# Substitutions in a nanobody against the Straboviridae anti-sigma 70 protein

The target, anti-sigma 70 protein from Straboviridae: MLEDIRDIFAVVSILIKFEREDIFQNPNLFIEFLNELGFRSNGRALTRQNFTKMIQSLSEADKTEMIEEFNEGHKAIYAMIEMHTNRG

The starting nanobody, numbered sequentially along its chain: EVQLQESGGGLVQAGGSLRLSCAASGSSVSNLNMGWYRQAPGKQREVVAVIFSNGLALYVDSVKGRFTISRDNAKNTVYLQMNSLKPEDTAVYYCNVIFERFVENAEWGKGTLVTVSS

Backbone model:
Amino acid sequence: MLEDIRDIFAVVSILIKFEREDIFQNPNLFIEFLNELGFRSNGRALTRQNFTKMIQSLSEADKTEMIEEFNEGHKAIYAMIEMHTNRG
Amino acid sequence: EVQLQESGGGLVQAGGSLRLSCAASGSSVSNLNMGWYRQAPGKQREVVAVIFSNGLALYVDSVKGRFTISRDNAKNTVYLQMNSLKPEDTAVYYCNVIFERFVENAEWGKGTLVTVSS
């Protein structure tokens, strides 16, 4: 679970580096992209709902660690976490 | 678990071409998200191109239109075709998985040196 989330945020950081923010700015497109890369939740394809639950499962310490770890994607990762934890 | 070997570097004049190879063992390249990186003297290692497992290839602006990353599943190899080389492309080139942390991968190889003379 936590390793998958780290890898997902690594994808975001890379997309920012390559100026392809368009891929993750649309949540449905991003979920489809992640499924194409083979990401799963409990063996099932990612959906908006199970992706939100995955993000919501992060502790405050885990969220802080992820934001600090992905230096180049820091702002976008913070916004994605906020989108799925505070809007929910 | 995946082992990566870079090759294909050399000395080339500006405007020339080289094709770098990244041979993989221990896992199929079709399942990997791979990148080519370079490190010039006195600079930090930087990513220049990536290829995701779904086939999407992305490039930094400084190499866009000149470099092409590709995958040959039959040879279990990822390539970087470098055309219209410039002296600023001079660096040691490395391949690796594209996650920034590299938490599960301590497989930075020795790299392959590309020297572009003016």

All structures and binding outcomes here are computed predictions, not measurements.

1. Q: Is the F52Y, S53N, E104D variant predicted to retain less affinity for the target than the running best, the starting design?
A: Yes, far less, and it has no reliable pose. The binder's F52, in CDR2, lies against a hydrophobic patch formed by the target's I14, L15, F33 and L37. A tyrosine hydroxyl could be costly to bury there. Binder S53 only grazes the target and E104 makes no steady contact, but the three substitutions cannot be separated.

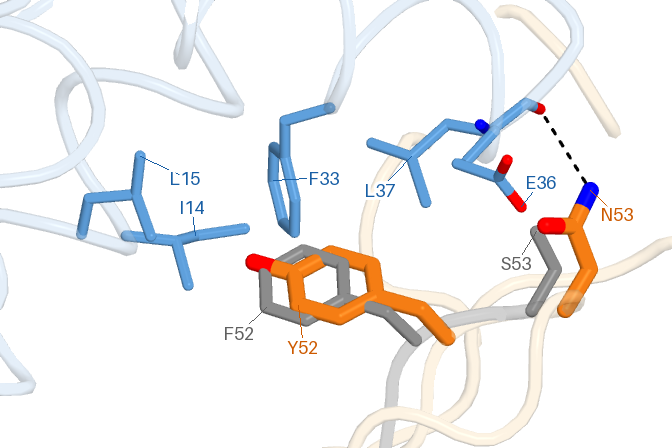
F52Y and S53N with target I14, L15, F33, E36 and L37; in the close-ups, old side chains are gray, new ones orange and target residues blue. Only one of the repeated predictions is pictured each time, with dashes for its possible hydrogen bonds; the discussion ignores those that don't recur across predictions.

2. Q: How would you categorise F52Y, I98V and V103A together: affinity-enhancing, affinity-reducing or affinity-neutral?
A: Strongly affinity-reducing in the prediction, with no dependable placement. The binder's I98, in CDR3, shares target I14 with F52, and valine offers one carbon fewer; V103 has no lasting contact. Appearing in both steps makes F52Y a suspect, though neither isolates it.

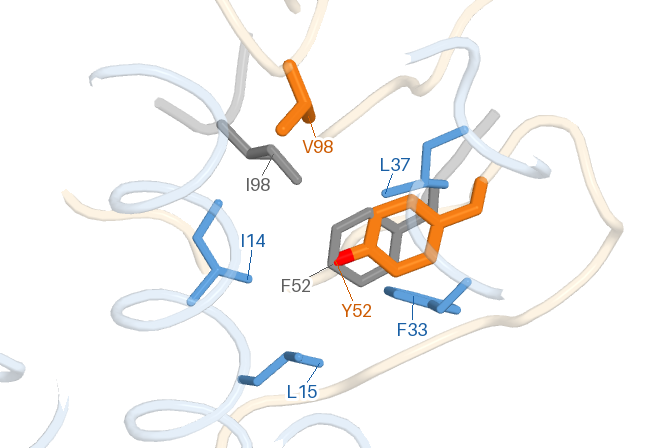
F52Y and I98V with target I14, L15, F33 and L37.

3. Q: If S53I were adopted, would it be worth keeping for binding purposes?
A: Not especially; predicted binding barely changes. The binder's serine skims target E36 and L37, while isoleucine rests properly against L37. The hydrophobic pairing is reasonable but brings no clear gain, so the running best stands.

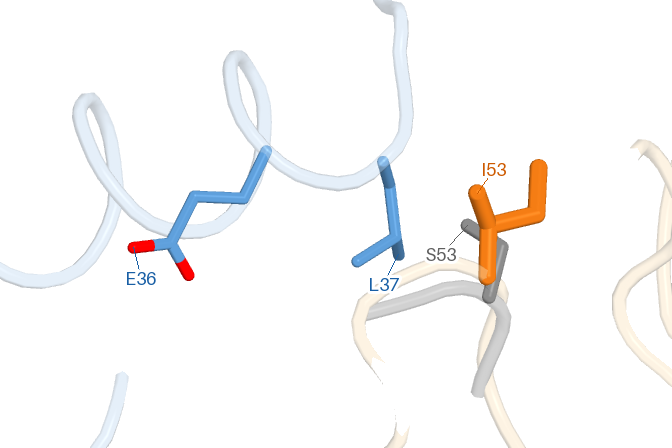
S53I with target E36 and L37.

4. Q: What consequence do F52G, E100G and R101Q have for binding?
A: Predicted binding becomes much weaker, and no convincing complex forms. Glycine removes the binder's F52 ring entirely. In CDR3, glutamine cannot keep R101's salt bridge to target E69, while E100 has only marginal contact with target A10, S13 and F70 to lose. Two glycines may also make the loops floppier.

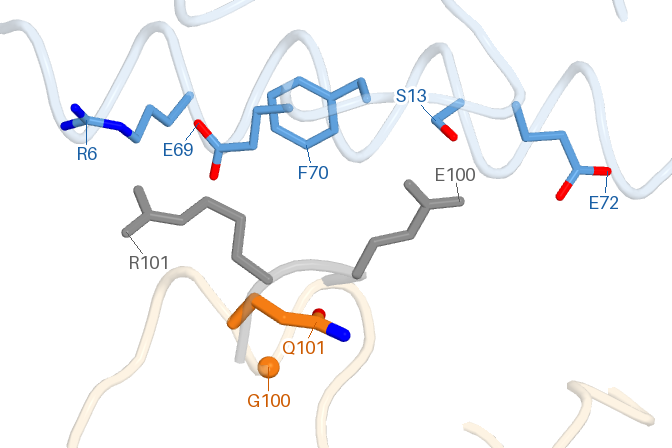
R101Q and E100G, with the variant laid onto the earlier design's pose, beside target R6, S13, E69, F70 and E72.

5. Q: What do F52L, N54H and V103T do to the interaction with the target?
A: They are predicted to loosen it greatly, leaving the pose uncertain. The binder's N54, in CDR2, hydrogen-bonds to target E36 and touches L37, and a bulkier histidine may not reproduce that geometry. The hydrophobic side chain at 52 shrinks at the same time, so the loss cannot be assigned to one substitution.

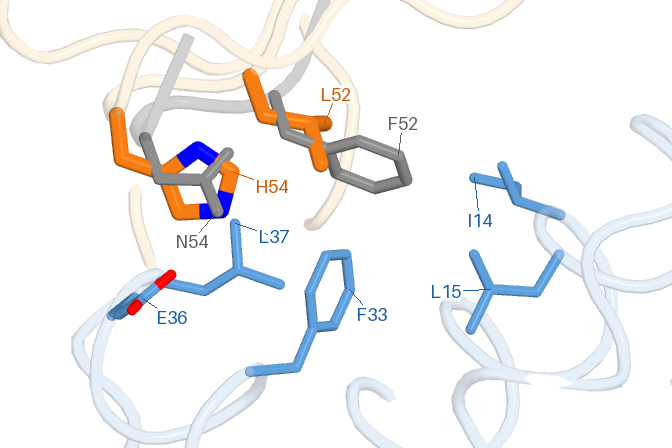
F52L and N54H with target I14, L15, F33, E36 and L37.

6. Q: Is the L58Y, E100K, R101K variant expected to retain less affinity than the running best?
A: Yes, far less, with no trustworthy pose. The binder's L58, in CDR2, sits against target F18 and R20, where tyrosine would need more room. The two lysines reverse the charge at binder position 100 and preserve it at 101. Their share in the result is unknown.

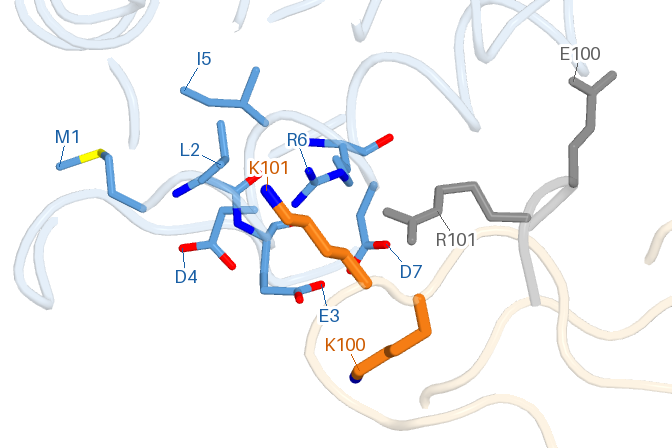
R101K and E100K, with the variant laid onto the earlier design's pose, beside target M1 through D7.

7. Q: Would you categorise L58N as affinity-enhancing, affinity-reducing or affinity-neutral?
A: Sharply affinity-reducing, as modelled; this one substitution leaves the binder without a settled pose. Asparagine is close to leucine in size but polar. The likely lesson is that target F18, and perhaps the carbon stretch of R20, favor a nonpolar neighbor.

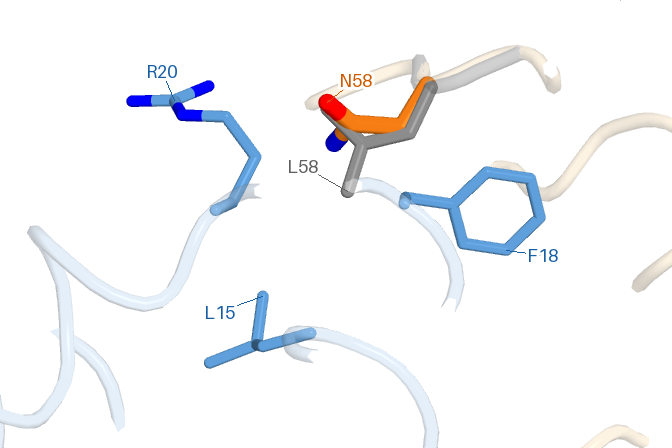
L58N with target L15, F18 and R20.

8. Q: If F52W, L58T and Y59M were adopted, would they be worth keeping?
A: No, predicted binding declines, though a pose survives. Binder W52 keeps target I14, F33 and L37 and trades L15 for V11. T58 holds target F18 but loses R20, and binder position 59 still only brushes F18. Elsewhere, binder I98 leaves target I14, and binder D61 comes against the like-charged target E19. Any of these shifts could contribute.

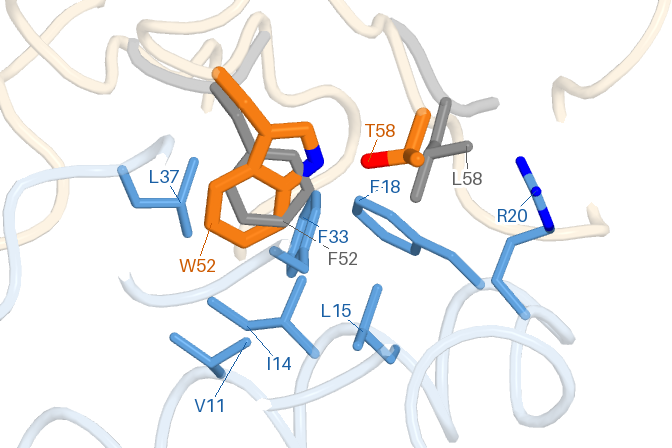
F52W and L58T with target V11, I14, L15, F18, R20, F33 and L37.

9. Q: What consequence do L56D, I98L and F99W have for binding?
A: Binding is computed to become much weaker, with no reliable arrangement of the pair. Aspartate puts a charge where the binder's L56 meets target F33. In CDR3, leucine reshapes the contact with target I14, and tryptophan adds bulk where F99 covers target D7, A10 and V11. Each is a plausible cause.

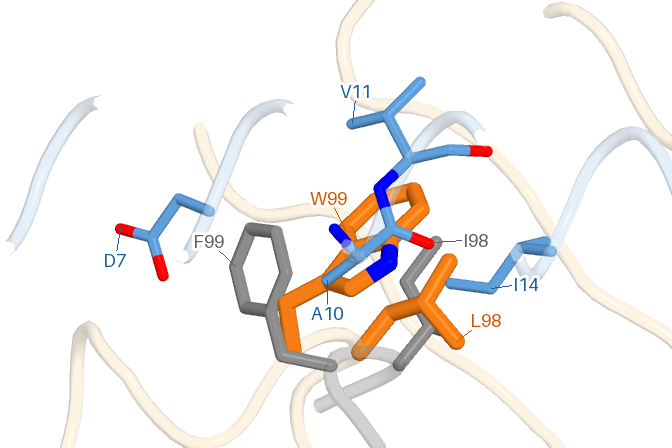
F99W and I98L, with the variant laid onto the earlier design's pose, beside target D7, A10, V11 and I14.

10. Q: What does L58Y by itself do to the interaction?
A: It loosens the predicted interaction severely, and the pose is again unresolved. This substitution could therefore account for step 6 without either lysine. With asparagine also doing badly, the site beside target F18 and R20 seems to prefer a side chain that is both nonpolar and moderate in size.

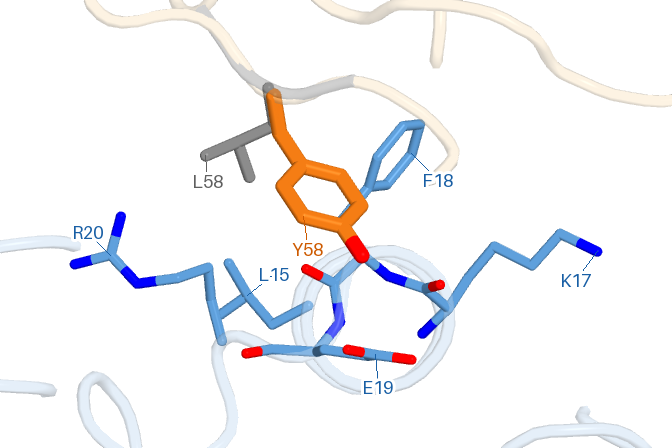
L58Y, with the variant laid onto the earlier design's pose, beside target L15, K17, F18, E19 and R20.

11. Q: Is the L56I variant predicted to retain less affinity than the running best?
A: Yes, it retains less. Isoleucine in the binder's CDR2 still meets target F33, but binder I98 loses target I14. Binder R101 meanwhile gains target D4, F39 and a backbone hydrogen bond to D7. Branching nearer the backbone may shift how the binder sits, though the contacts do not clearly explain the decline.

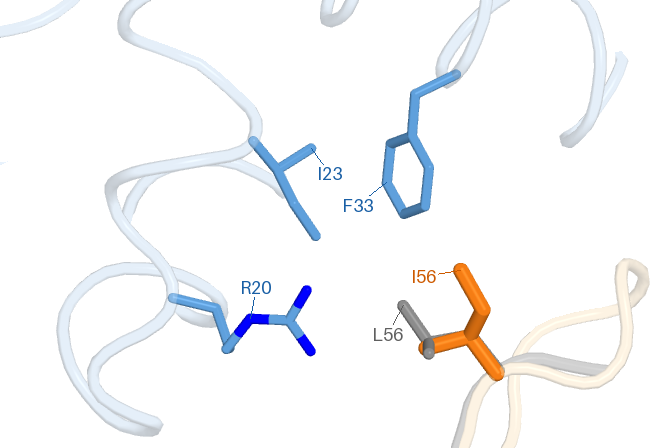
L56I with target R20, I23 and F33.

12. Q: Is Y59L best categorised as affinity-enhancing, affinity-reducing or affinity-neutral?
A: Affinity-neutral, by prediction. Either side chain at this CDR2 position of the binder makes only glancing contact with target F18, which probably explains the tolerance. Binder F102 picks up target F39 without evident benefit, and the substitution is not carried forward.

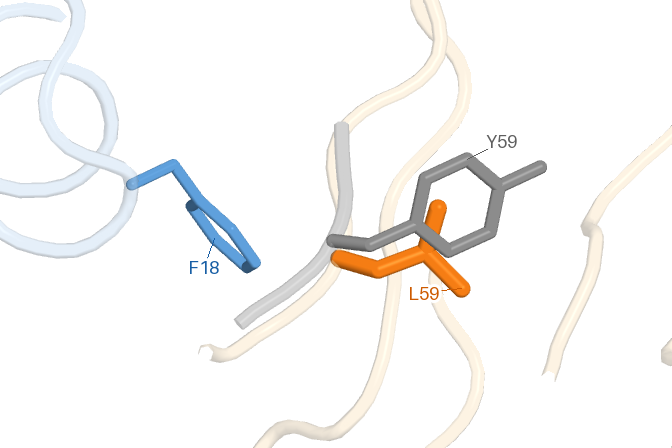
Y59L with target F18.

13. Q: If F52I, N54M and E104Y were adopted, would they be worth keeping?
A: No, modelled binding declines steeply and no firm pose emerges. Isoleucine lacks the reach of the binder's F52 across the hydrophobic patch, and methionine cannot donate N54's hydrogen bond to target E36. Binder E104 has no steady contact to lose, but the effects remain entangled.

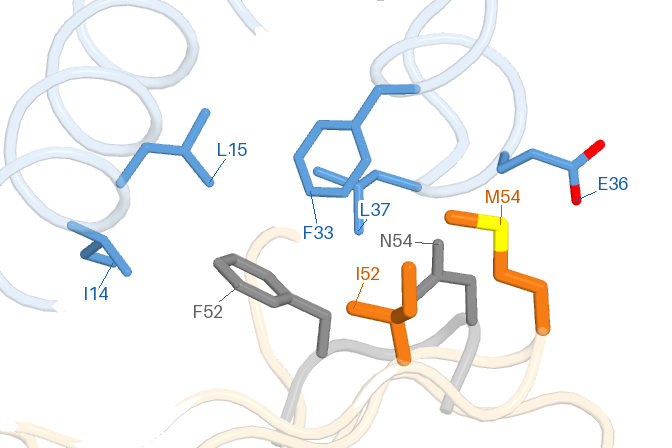
F52I and N54M with target I14, L15, F33, E36 and L37.

14. Q: What consequence does F52L alone have for binding?
A: Predicted binding becomes weaker. Leucine keeps target F33 and L37 but no longer reaches I14 or L15, and binder L58 slips off target R20. The phenylalanine ring seems valuable because it spans both sides of the patch. The loss is milder than in step 5, suggesting that N54H, V103T or both added to it there.

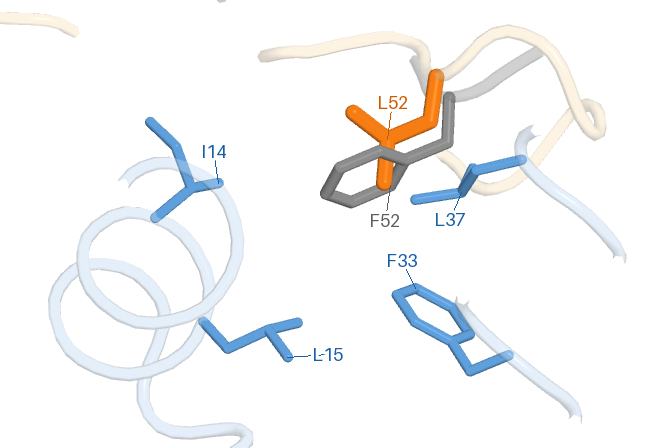
F52L with target I14, L15, F33 and L37.

15. Q: What does S53H do to the interaction?
A: It is predicted to loosen it drastically, with no credible pose remaining. The serine's faint contact with target E36 and L37 does not explain so large an effect. Since isoleucine is tolerated at this binder position, size alone is an unlikely cause; the shape or polarity of the ring may matter.

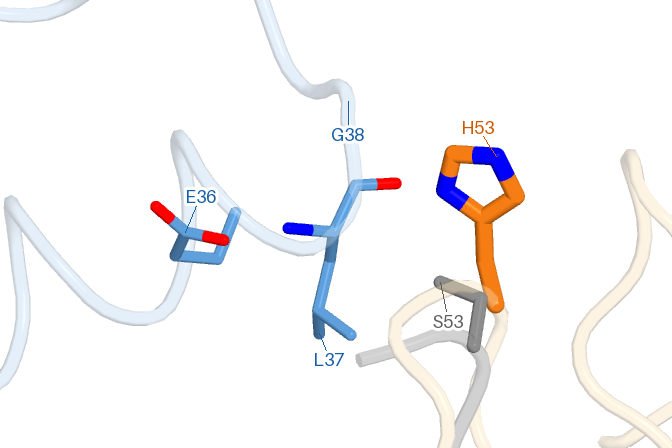
S53H with target E36, L37 and G38.

16. Q: Is the N33D, S53I, E100R variant predicted to retain less affinity than the running best?
A: No, it holds more, and becomes the running best with all three substitutions. Binder R100 forms a backbone hydrogen bond to target D7, where E100 hardly engaged the target. Its neighbor R101 gains a backbone hydrogen bond to D7, a hydrogen bond to the backbone of target L37, and contact with target F39. Binder I53 leans on L37, while position 33 in CDR1 still just grazes it. Swapping a negative charge for a positive one plausibly suits the target's acidic D7 and E69. S53I was neutral alone, but neither other substitution is isolated, so the credit stays with the set.

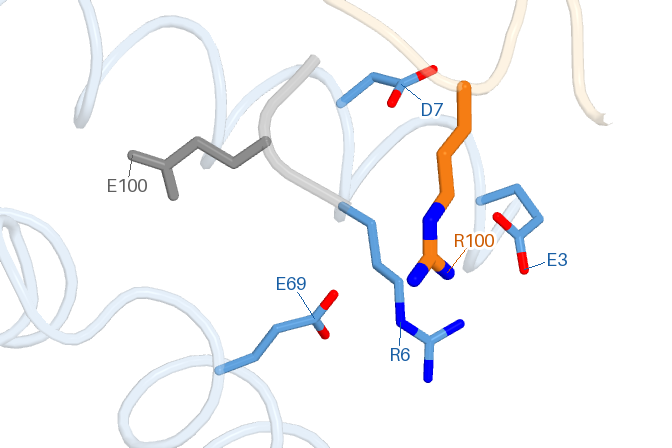
E100R, with the old binder laid onto the new pose, beside target E3, R6, D7 and E69.

17. Q: Would you categorise N54D as affinity-enhancing, affinity-reducing or affinity-neutral?
A: Strongly affinity-reducing in the prediction, and no clear pose remains. Aspartate nearly matches the binder's asparagine in shape, but lacks the amide that can donate a hydrogen bond to target E36. It probably turns that attraction into repulsion between two negative charges.

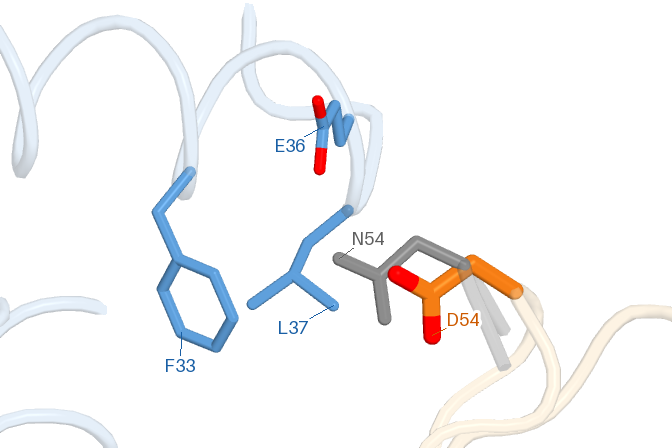
N54D with target F33, E36 and L37.

18. Q: If R101W were adopted, would it be worth keeping?
A: No, predicted binding falls a long way. The binder's tryptophan still touches target D7, but both hydrogen bonds, to D7 and to the L37 backbone, disappear along with the F39 contact. A rigid, neutral ring is apparently a poor stand-in for arginine's flexible, charged reach.

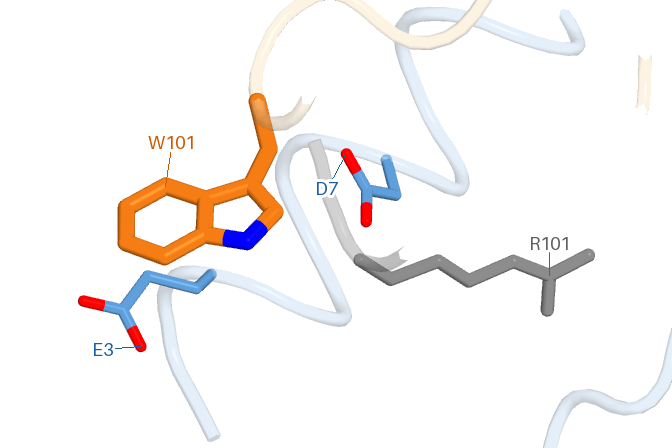
R101W, with the old binder laid onto the new pose, beside target E3 and D7.

19. Q: What consequence does F99L have for binding?
A: Predicted binding becomes stronger, and the substitution is kept. In the running best, binder F99 contacts target A10, V11 and I14; leucine keeps A10 and V11 and exchanges I14 for D7. The smaller side chain may sit more comfortably on this helix, although the contacts alone do not establish why.

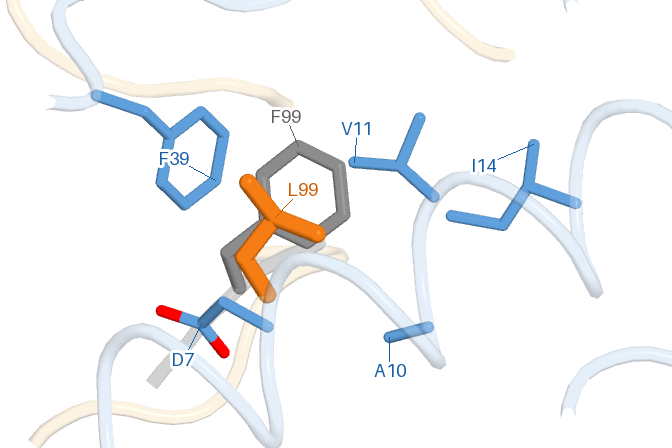
F99L with target D7, A10, V11, I14 and F39.

The best design overall carries N33D, S53I, F99L and E100R. It is predicted to bind far better than the starting design, with moderate confidence in its interface.

Its sequence: EVQLQESGGGLVQAGGSLRLSCAASGSSVSNLDMGWYRQAPGKQREVVAVIFINGLALYVDSVKGRFTISRDNAKNTVYLQMNSLKPEDTAVYYCNVILRRFVENAEWGKGTLVTVSS

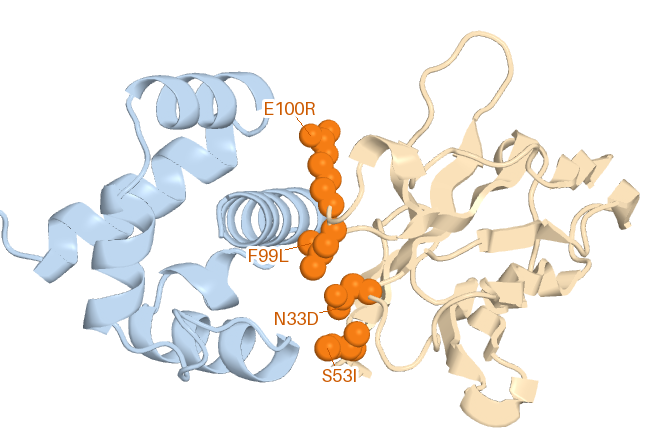
The whole final complex, with the target pale blue, the binder pale orange and the side chains that differ from the start as orange spheres.

What does this target want from a binder? The predictions favor a well-fitted hydrophobic center. Phenylalanine at binder position 52 spans target I14, F33 and L37, and every variant replacing it fares worse, although only leucine is tested alone. Around it, binder L56 meets target F33, L58 meets F18 and R20, and I98 meets I14. The framework's V47 and V60, with V50 in CDR2, also cover target F18, but their importance is untested. At binder position 99, leucine is favored over phenylalanine against target D7, A10 and V11.

At the edges, the predictions favor asparagine at binder position 54, hydrogen-bonding to target E36, and arginines in CDR3. In the final model, binder R100 makes a backbone hydrogen bond to target D7 and a salt bridge to E69, despite lying near the like-charged R6. Arginine is much preferred to tryptophan at binder position 101, although its earlier contacts do not persist in that model. Position 59 accepts leucine, and 53 accepts serine or isoleucine.

The predictions argue against a negative charge at binder position 54, histidine at 53, asparagine or tyrosine at 58, and even the modest change to isoleucine at 56. Hydrophobic character alone does not seem enough for this surface; each side chain also needs a shape that suits its place.